User: The target is a phage tail assembly protein from Spirochaetales.

Target sequence: MKTFYLKHPVSLGERTITELTLQDPHVRHLMRTDAYGVNTIAADVALCSALSGESEALLANLHIEDWALIRVELQKIYAVFFGVKAEMENNADEQNPTKAAD

Starting nanobody, numbered sequentially like the target: EVQLVESGGGLVQPGGSLRLSCTASGMSFSAASMGWYRQAPGNQRELAATISFFGSTNYADSVKGRFTISRDKNTVYLQMNSLKPEDTAVYYCHLGLYSSTGRFLEYWGQGTQVTVSS

Here is the predicted structure of the unmutated complex.
């Protein structure tokens, strides 16, 4: 569980929040992202919605300064569920660092 | 190190079928996304099909109903039915991973030629 105190309070309709709390992640939260493409802002917002209980529409109004801090926490969640260990990652990156499409 | 081994390309007549496979090795965790992109001569590489870790699929409109993507752990398959000359391209296996810090990393196969010709 982690709480973010928003520099820029966010509203949708009559609901305003000044803080956002992400609950401990479970597989069901990650499954909310499956309606969207992997590595998309839409998937990230869906995960944030699942963890906070706030609507995706309200979260779409977050200021980018606040979103940047929240996204770091989402990246930790992706790393725990999908990620390789740092030592394997370093070796894999150095062996295939730029094998993207031409 | 991550390695992709592709197979299944070849020459086929219009209306025929091919099945591509790609196996990813050298990783301790399952890929978040696997799929196939294709590139015809003179064109840019385009999505053909992807499948997520949870099994959600995405297809290019030009292949819907004819191609079926499936996944078994770190192996992805593309069943290509009712092939047309327009499907002629190099097909590239694609792998999406997250690093231990949550960065999204992409890996590509060397490509396998699919030729649909009379």
């Amino acid at each position: 569980m982690k709480t973010f105190y928003l520099k820029h309070p966010v509203s949708l309709g009559e609901r305003t929040i000044t803080e956002l709390t992400l609950q401990d992640p479970h597989v069901r939260h990650l499954m909310r992202t499956d309606a969207y493409g992997v590595n998309t802002i839409a998937a990230d917002v869906a995960l944030c919605s699942a963890l906070s209980g706030e609507s995706e529409a309200l979260l779409a109004n977050l200021h980018i300064e606040d979103w940047a801090l929240i996204r770091v926490e989402l990246q930790k969640i992706y790393a725990v569920f999908f990620g390789v260990k740092a030592e394997m990652e370093n070796n894999a990156d150095e062996q295939n660092p730029t094998k993207a499409a031409d | 190190e991550v390695q992709l081994v592709e197979s299944g390309g070849g020459l086929v007549q219009p209306g025929g079928s091919l099945r591509l496979s790609c196996t990813a090795s050298g990783m301790s965790f399952s890929a978040a996304s696997m799929g196939w992109y294709r590139q015809a001569p003179g064109n840019q590489r385009e999505l053909a099909a992807t499948i997520s870790f949870f099994g959600s699929t995405n297809y290019a409109d030009s292949v819907k109903g004819r191609f079926t993507i499936s996944r078994d752990k770190n192996t992805v398959y593309l069943q290509m039915n009712s092939l047309k000359p327009e499907d002629t391209a190099v097909y590239y296996c694609h792998l999406g991973l997250y690093s231990s810090t949550g960065r999204f990393l992409e890996y590509w196969g060397q490509g396998t030629q699919v030729t649909v010709s009379s």

Expert: All structures and binding outcomes here are computational estimates, and none has been measured.

User: What is the expected effect of S99N and L105G on binding?

Expert: They are expected to diminish it greatly, so the starting design remains the template. In the binder's CDR3, Ser99 rests against target Glu89, while Leu105 has no stable partner. The mutant cannot be placed reliably, so its contacts are unknown. Glycine may loosen the loop, but the two mutations cannot be judged separately.

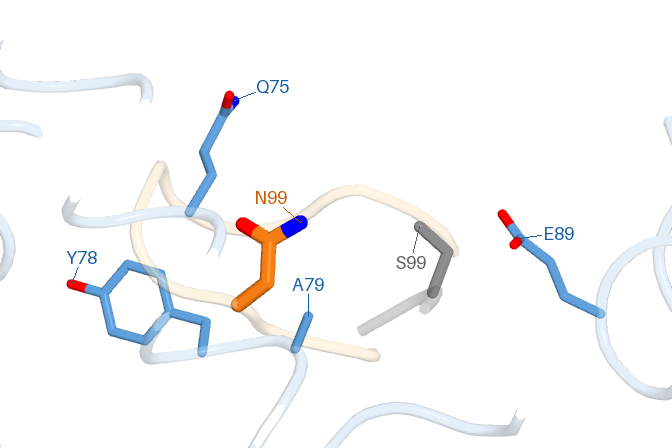
S99N is overlaid on the template's pose near target Gln75, Tyr78, Ala79 and Glu89, with the old side chain gray, the new one orange and target residues blue. Each close-up shows one of several predicted models, with close polar atoms joined by dashes; some don't hold up in repeat predictions, and the text doesn't count them.

User: Evaluate the effect of S33M and L97S on affinity.

Expert: Predicted affinity increases, and this design becomes the template. In CDR1, Met33 keeps serine's contact with target Val38 and offers it more nonpolar surface. In CDR3, Leu97 has no lasting contact, whereas Ser97 hydrogen-bonds to the backbone of target Phe82. The binder also shifts, and either mutation could account for the gain.

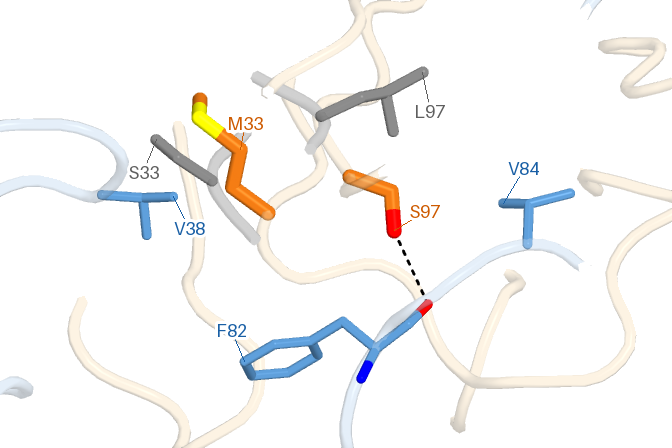
S33M and L97S are shown with target Val38, Phe82 and Val84.

User: Would S30R, A32Q and M33Q compromise the binder's hold?

Expert: Yes, the predicted hold weakens, and the template stays. In CDR1, Ser30 only grazes target Phe82, while Arg30 lies against target Phe81 and bonds to its backbone. Gln32 adds target Val38 to alanine's Phe82 contact, and Gln33 still meets Val38. However, binder Phe29 loses target Phe82. Despite the added contacts, long polar side chains may suit this greasy patch poorly.

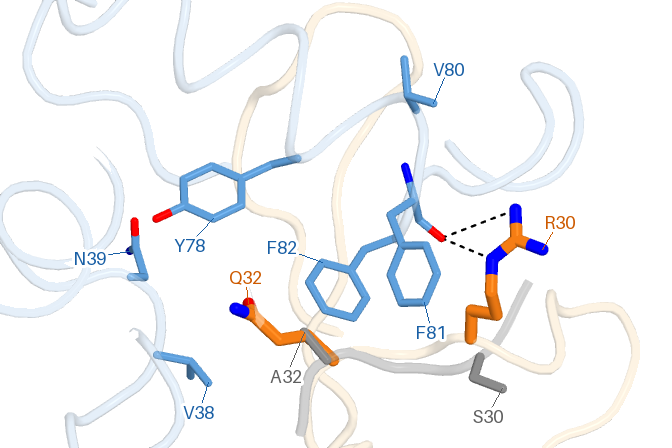
A32Q and S30R are shown with target Val38, Tyr78, Phe81 and Phe82.

User: Are M33F and S56A likely to make the binder stickier?

Expert: No, it is predicted to be less sticky, so neither is kept. Phe33 touches target Val38 as methionine does. In CDR2, Ala56 lacks the hydroxyl that bonds Ser56 to the backbone of target Asp34, and binder Phe29 again leaves target Phe82. The missing bond or the rigid ring could be responsible.

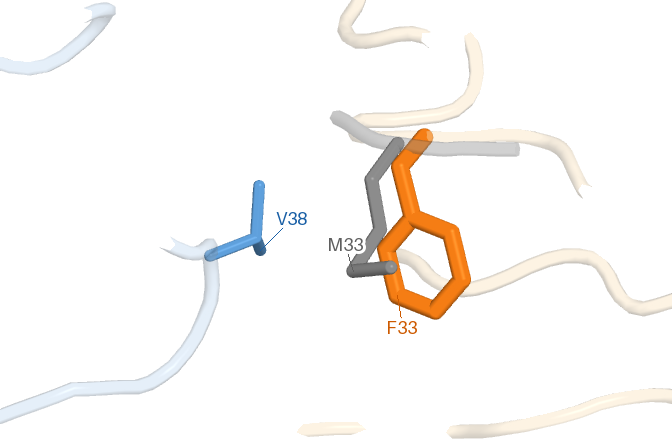
M33F is shown beside target Val38.

User: Can you tell me whether F53Y, S99D and R103Y damage the interface?

Expert: Yes, modelled binding suffers badly, and the template stands. Tyr53 in CDR2 retains phenylalanine's contacts with target Phe81 and Phe82. In CDR3, position 99 stays peripheral and 103 still has no steady partner. The binder moves, separating its Phe29 from target Phe82. A hydroxyl or charge near nonpolar surface may be costly, though the contacts single out no cause.

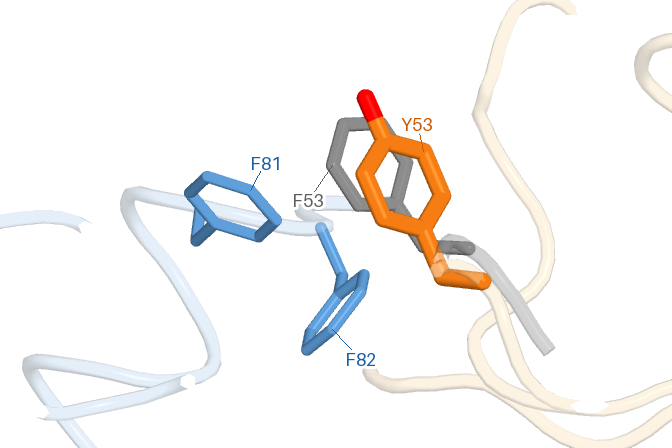
F53Y is shown with target Phe81 and Phe82.

User: What are S52N and S99Y likely to do to binding?

Expert: They are predicted to diminish it sharply, and both are dropped. The template's Ser52 in CDR2 hydrogen-bonds to target Asp34, and its Ser99 skims target Ala79, Gly83 and Val84. No dependable arrangement emerges for the mutant. One or both larger side chains may lack room.

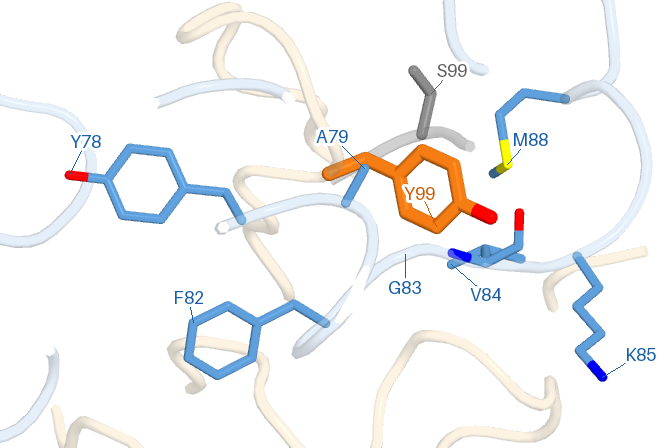
S99Y is overlaid on the template's pose near target Tyr78, Ala79, Gly83 and Val84.

User: What effect should I expect from F53Y, T101M and R103Y?

Expert: Binding is expected to fall steeply, leaving the template unchanged. Before mutation, binder Phe53 sits against target Phe81 and Phe82, binder Thr101 brushes target Gln75 and Ala79, and binder Arg103 has no stable contact. The new complex is too uncertain to interpret. F53Y and R103Y again accompany a loss, but neither is isolated.

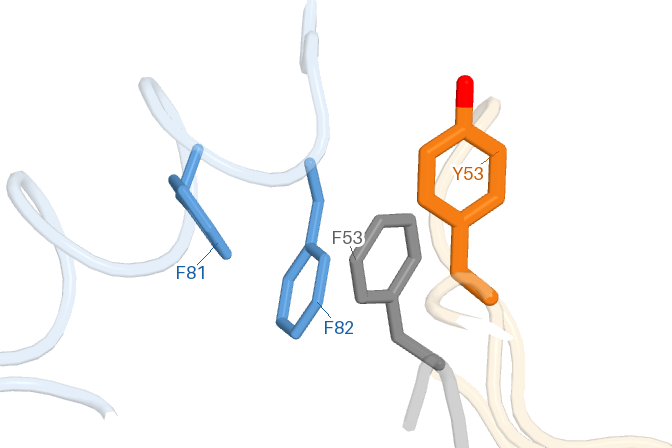
F53Y is shown beside target Phe81 and Phe82.

User: Evaluate M33Y, F54L and S99T for their effect on affinity.

Expert: Computed affinity decreases greatly, so none carries forward. The template's Phe54 in CDR2 nestles among target Leu30, Met31, Asp34 and Phe81, a helical surface that leucine may fill less well. Binder Tyr33 may crowd methionine's partner, target Val38, while Thr99 adds branching at a marginal contact. These are inferences, since the mutant has no trustworthy placement.

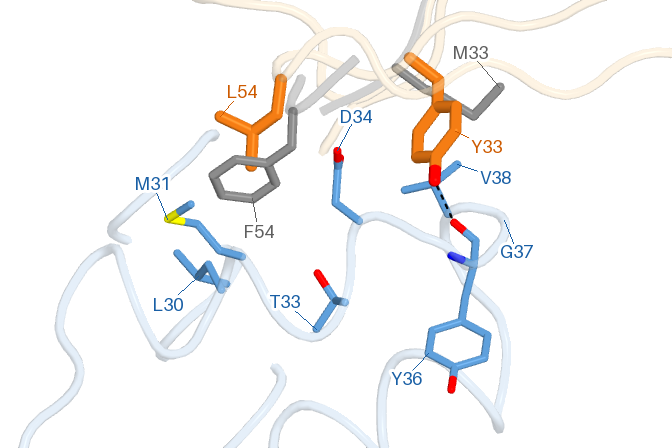
F54L and M33Y are shown with target Leu30, Met31, Asp34 and Val38.

User: Would F29S, F53V and L105I loosen the binder's hold?

Expert: No, the predicted hold tightens, and this becomes the template. In CDR1, Phe29 leans on target Phe82 and Gly83, whereas Ser29 hydrogen-bonds to the Phe82 backbone. Binder Val53 keeps target Phe81 and Phe82 with less bulk. Binder Ile105 meets target Val84, where leucine only grazes target Asp93.

As the binder resettles, its Ala31, Met33 and Phe54 gain target Phe82, Gly37 and Val27, respectively, while its Ala32 and Ser97 give up their Phe82 interactions. Smaller side chains may let the loops seat better, but the credit belongs to the set.

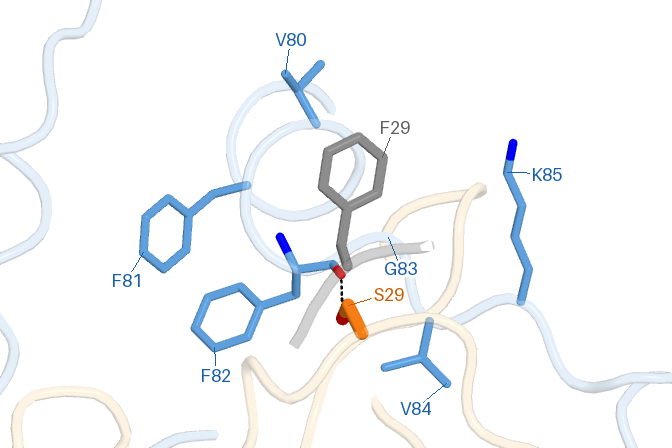
F29S is shown with target Phe81, Phe82, Gly83 and Val84.

User: Are T101M and R103Y likely to make it stickier?

Expert: No, it is predicted to be far less sticky, and the template stays. Both CDR3 positions make only glancing contacts before and after, which explains little. The effect may be indirect: the binder shifts, its Ser28 loses both packing and a hydrogen bond to target Lys85, and its Ala31 leaves target Phe82. New contacts from binder Ser29 and Ala32 apparently do not compensate.

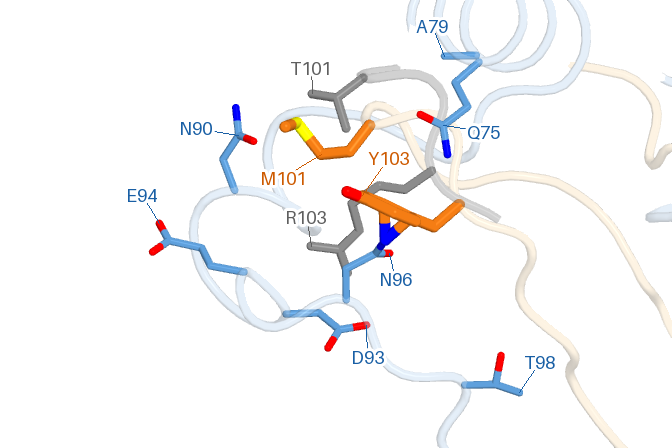
T101M and R103Y are shown with target Gln75, Ala79 and Asp93.

User: Do Y98D and Y107T damage the interface?

Expert: Yes, predicted binding suffers severely, so both are discarded. Tyr98 in CDR3 fits against target Val38, Tyr78 and Phe82, bonds to the backbone of target Asn39, and pairs its own backbone with target Gly83 and Val84. Binder Tyr107 merely brushes target Ala86. The mutant yields no reliable complex, plausibly because a short, charged aspartate cannot replace a ring in that hydrophobic site.

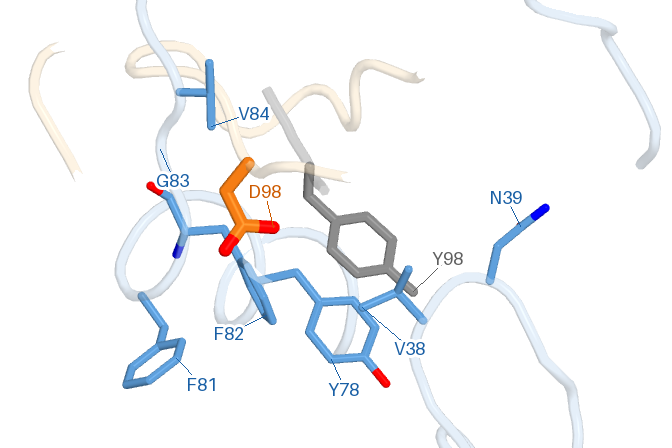
Y98D is overlaid on the template's pose near target Val38, Asn39, Tyr78 and Phe82.

User: What are S52G, S100D and T101M likely to do?

Expert: They are predicted to enhance binding, and all three enter the template. Gly52 gives up serine's hydrogen bond to target Asp34, but the backbones of binder Val53, Gly55 and Ser56 now bond to that residue. Removing the side chain may let CDR2 cup the carboxylate more closely.

In CDR3, Asp100 keeps serine's contact with target Gly83 and trades packing against target Lys85 for a backbone-to-backbone bond with target Val84. Met101, like threonine, hardly reaches target Ala79, so it may simply be tolerated.

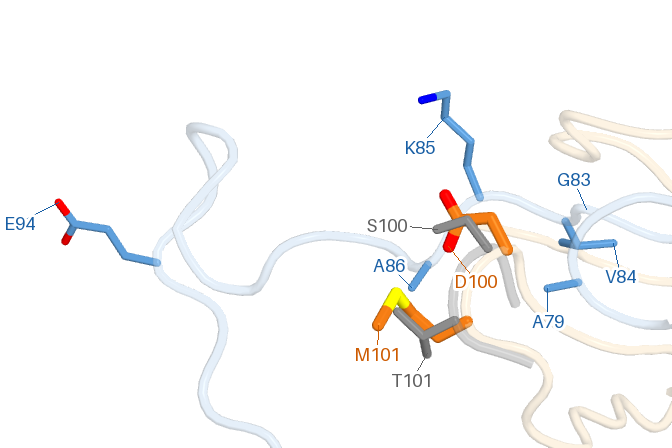
S100D and T101M are shown with target Ala79, Gly83, Val84 and Lys85.

User: What is the expected effect of S29L and G96R?

Expert: Binding is expected to diminish greatly, and the template is retained. Leucine cannot make binder Ser29's side-chain bond to the backbone of target Phe82. In CDR3, arginine adds bulk and charge where Gly96 lies just within reach of target Val38. Either could disrupt the fit, but the mutant's position is unresolved.

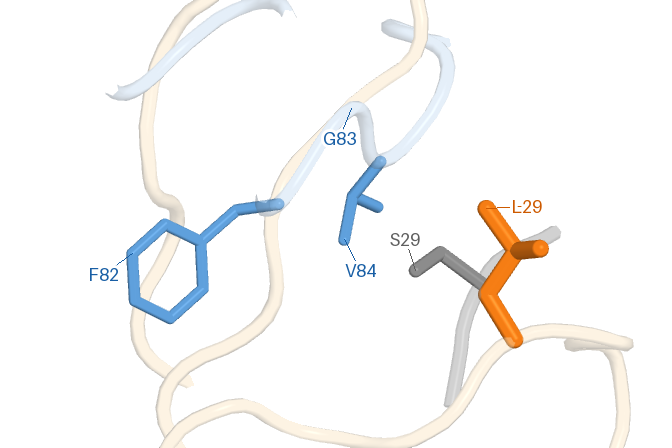
S29L is overlaid on the template's pose near target Phe82, Gly83 and Val84.

User: Evaluate how S28Y and F54Y affect affinity.

Expert: Predicted affinity drops sharply, so neither is adopted. In CDR1, Ser28 rests against target Lys85 and bonds to its backbone, while Tyr28 scarcely touches it. Binder Tyr54 keeps phenylalanine's partners but brings a hydroxyl into a largely nonpolar site. The binder also shifts, and its Asn58 loses a bond to the backbone of target Ala35. Both the lost bonds and the added polarity may contribute.

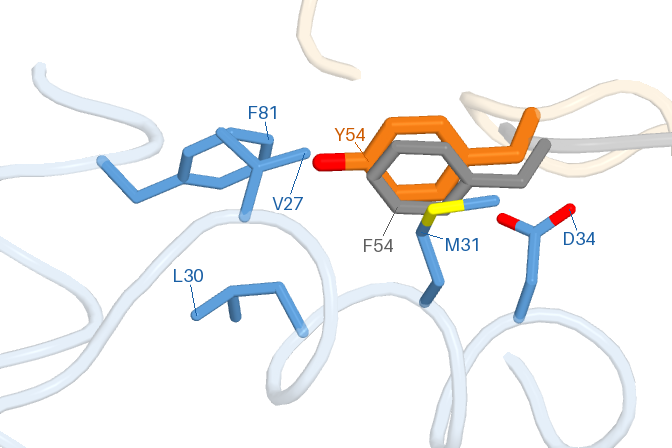
F54Y is shown with target Val27, Leu30, Met31, Asp34 and Phe81.

User: Would S28V, V53I and S99I compromise the hold?

Expert: Yes, the modelled hold is far weaker, and the template stands. Valine removes the hydroxyl linking binder Ser28 to the backbone of target Lys85. The isoleucines add bulk where binder Val53 meets target Phe81 and Phe82, and where binder Ser99 skims target Gly83 and Val84. Crowding is possible, but there is no credible complex to confirm it.

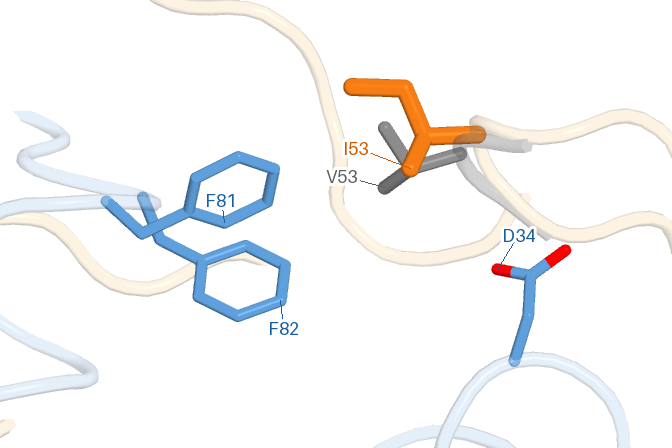
V53I is overlaid on the template's pose near target Asp34, Phe81 and Phe82.

User: Are M27I, S56N and I105F likely to make the binder stickier?

Expert: No, it is computed to be much less sticky, so none is kept. Binder positions 27 and 105 both still touch target Val84. Binder Asn56 preserves serine's bonds to target Asp34 but loses target Ala35. The binder shifts, its Asp100 gains a salt bridge to target Lys85, and its Ser29 loses the bond to target Phe82. The altered shapes may displace the loops, at a cost the salt bridge does not repay.

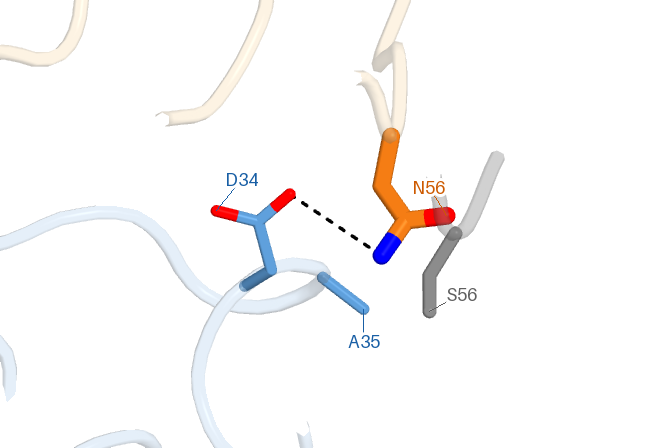
S56N is shown with target Asp34 and Ala35.

User: Which design is best overall, and what does this target want from a binder?

Expert: The best carries F29S, S33M, S52G, F53V, L97S, S100D, T101M and L105I. It is predicted to bind far better than the starting design, with a confidently modelled interface.

Final sequence: EVQLVESGGGLVQPGGSLRLSCTASGMSSSAAMMGWYRQAPGNQRELAATIGVFGSTNYADSVKGRFTISRDKNTVYLQMNSLKPEDTAVYYCHLGSYSDMGRFIEYWGQGTQVTVSS

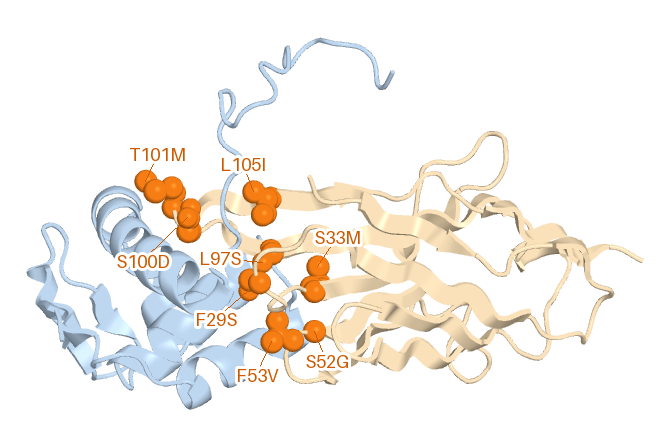
The final complex is shown with the target pale blue, the binder pale orange and side chains that differ from the start as orange spheres.

The predictions favor aromatic anchors at binder Phe54, against target Val27, Leu30, Met31 and Phe81, and at binder Tyr98, against target Val38, Tyr78 and Phe82. Nonpolar side chains surround them: binder Met33 and Phe104 cover target Val38, and binder Met27 and Ile105 meet target Val84.

They also favor small residues where the loops approach closely. A compact CDR2 with Gly52, Val53 and Ser56 offers its backbone to target Asp34. Binder Ser28 and Ser29 bond to the target backbone at Lys85 and Phe82, while binder Tyr98 and Asp100 pair backbones with target Val84.

The predictions discourage replacing the anchors, enlarging those small residues or binder Ser99, and putting an aromatic ring at binder position 33 or 103. Every design combines mutations, so these preferences are inferred from groups of changes and are not established for any single position.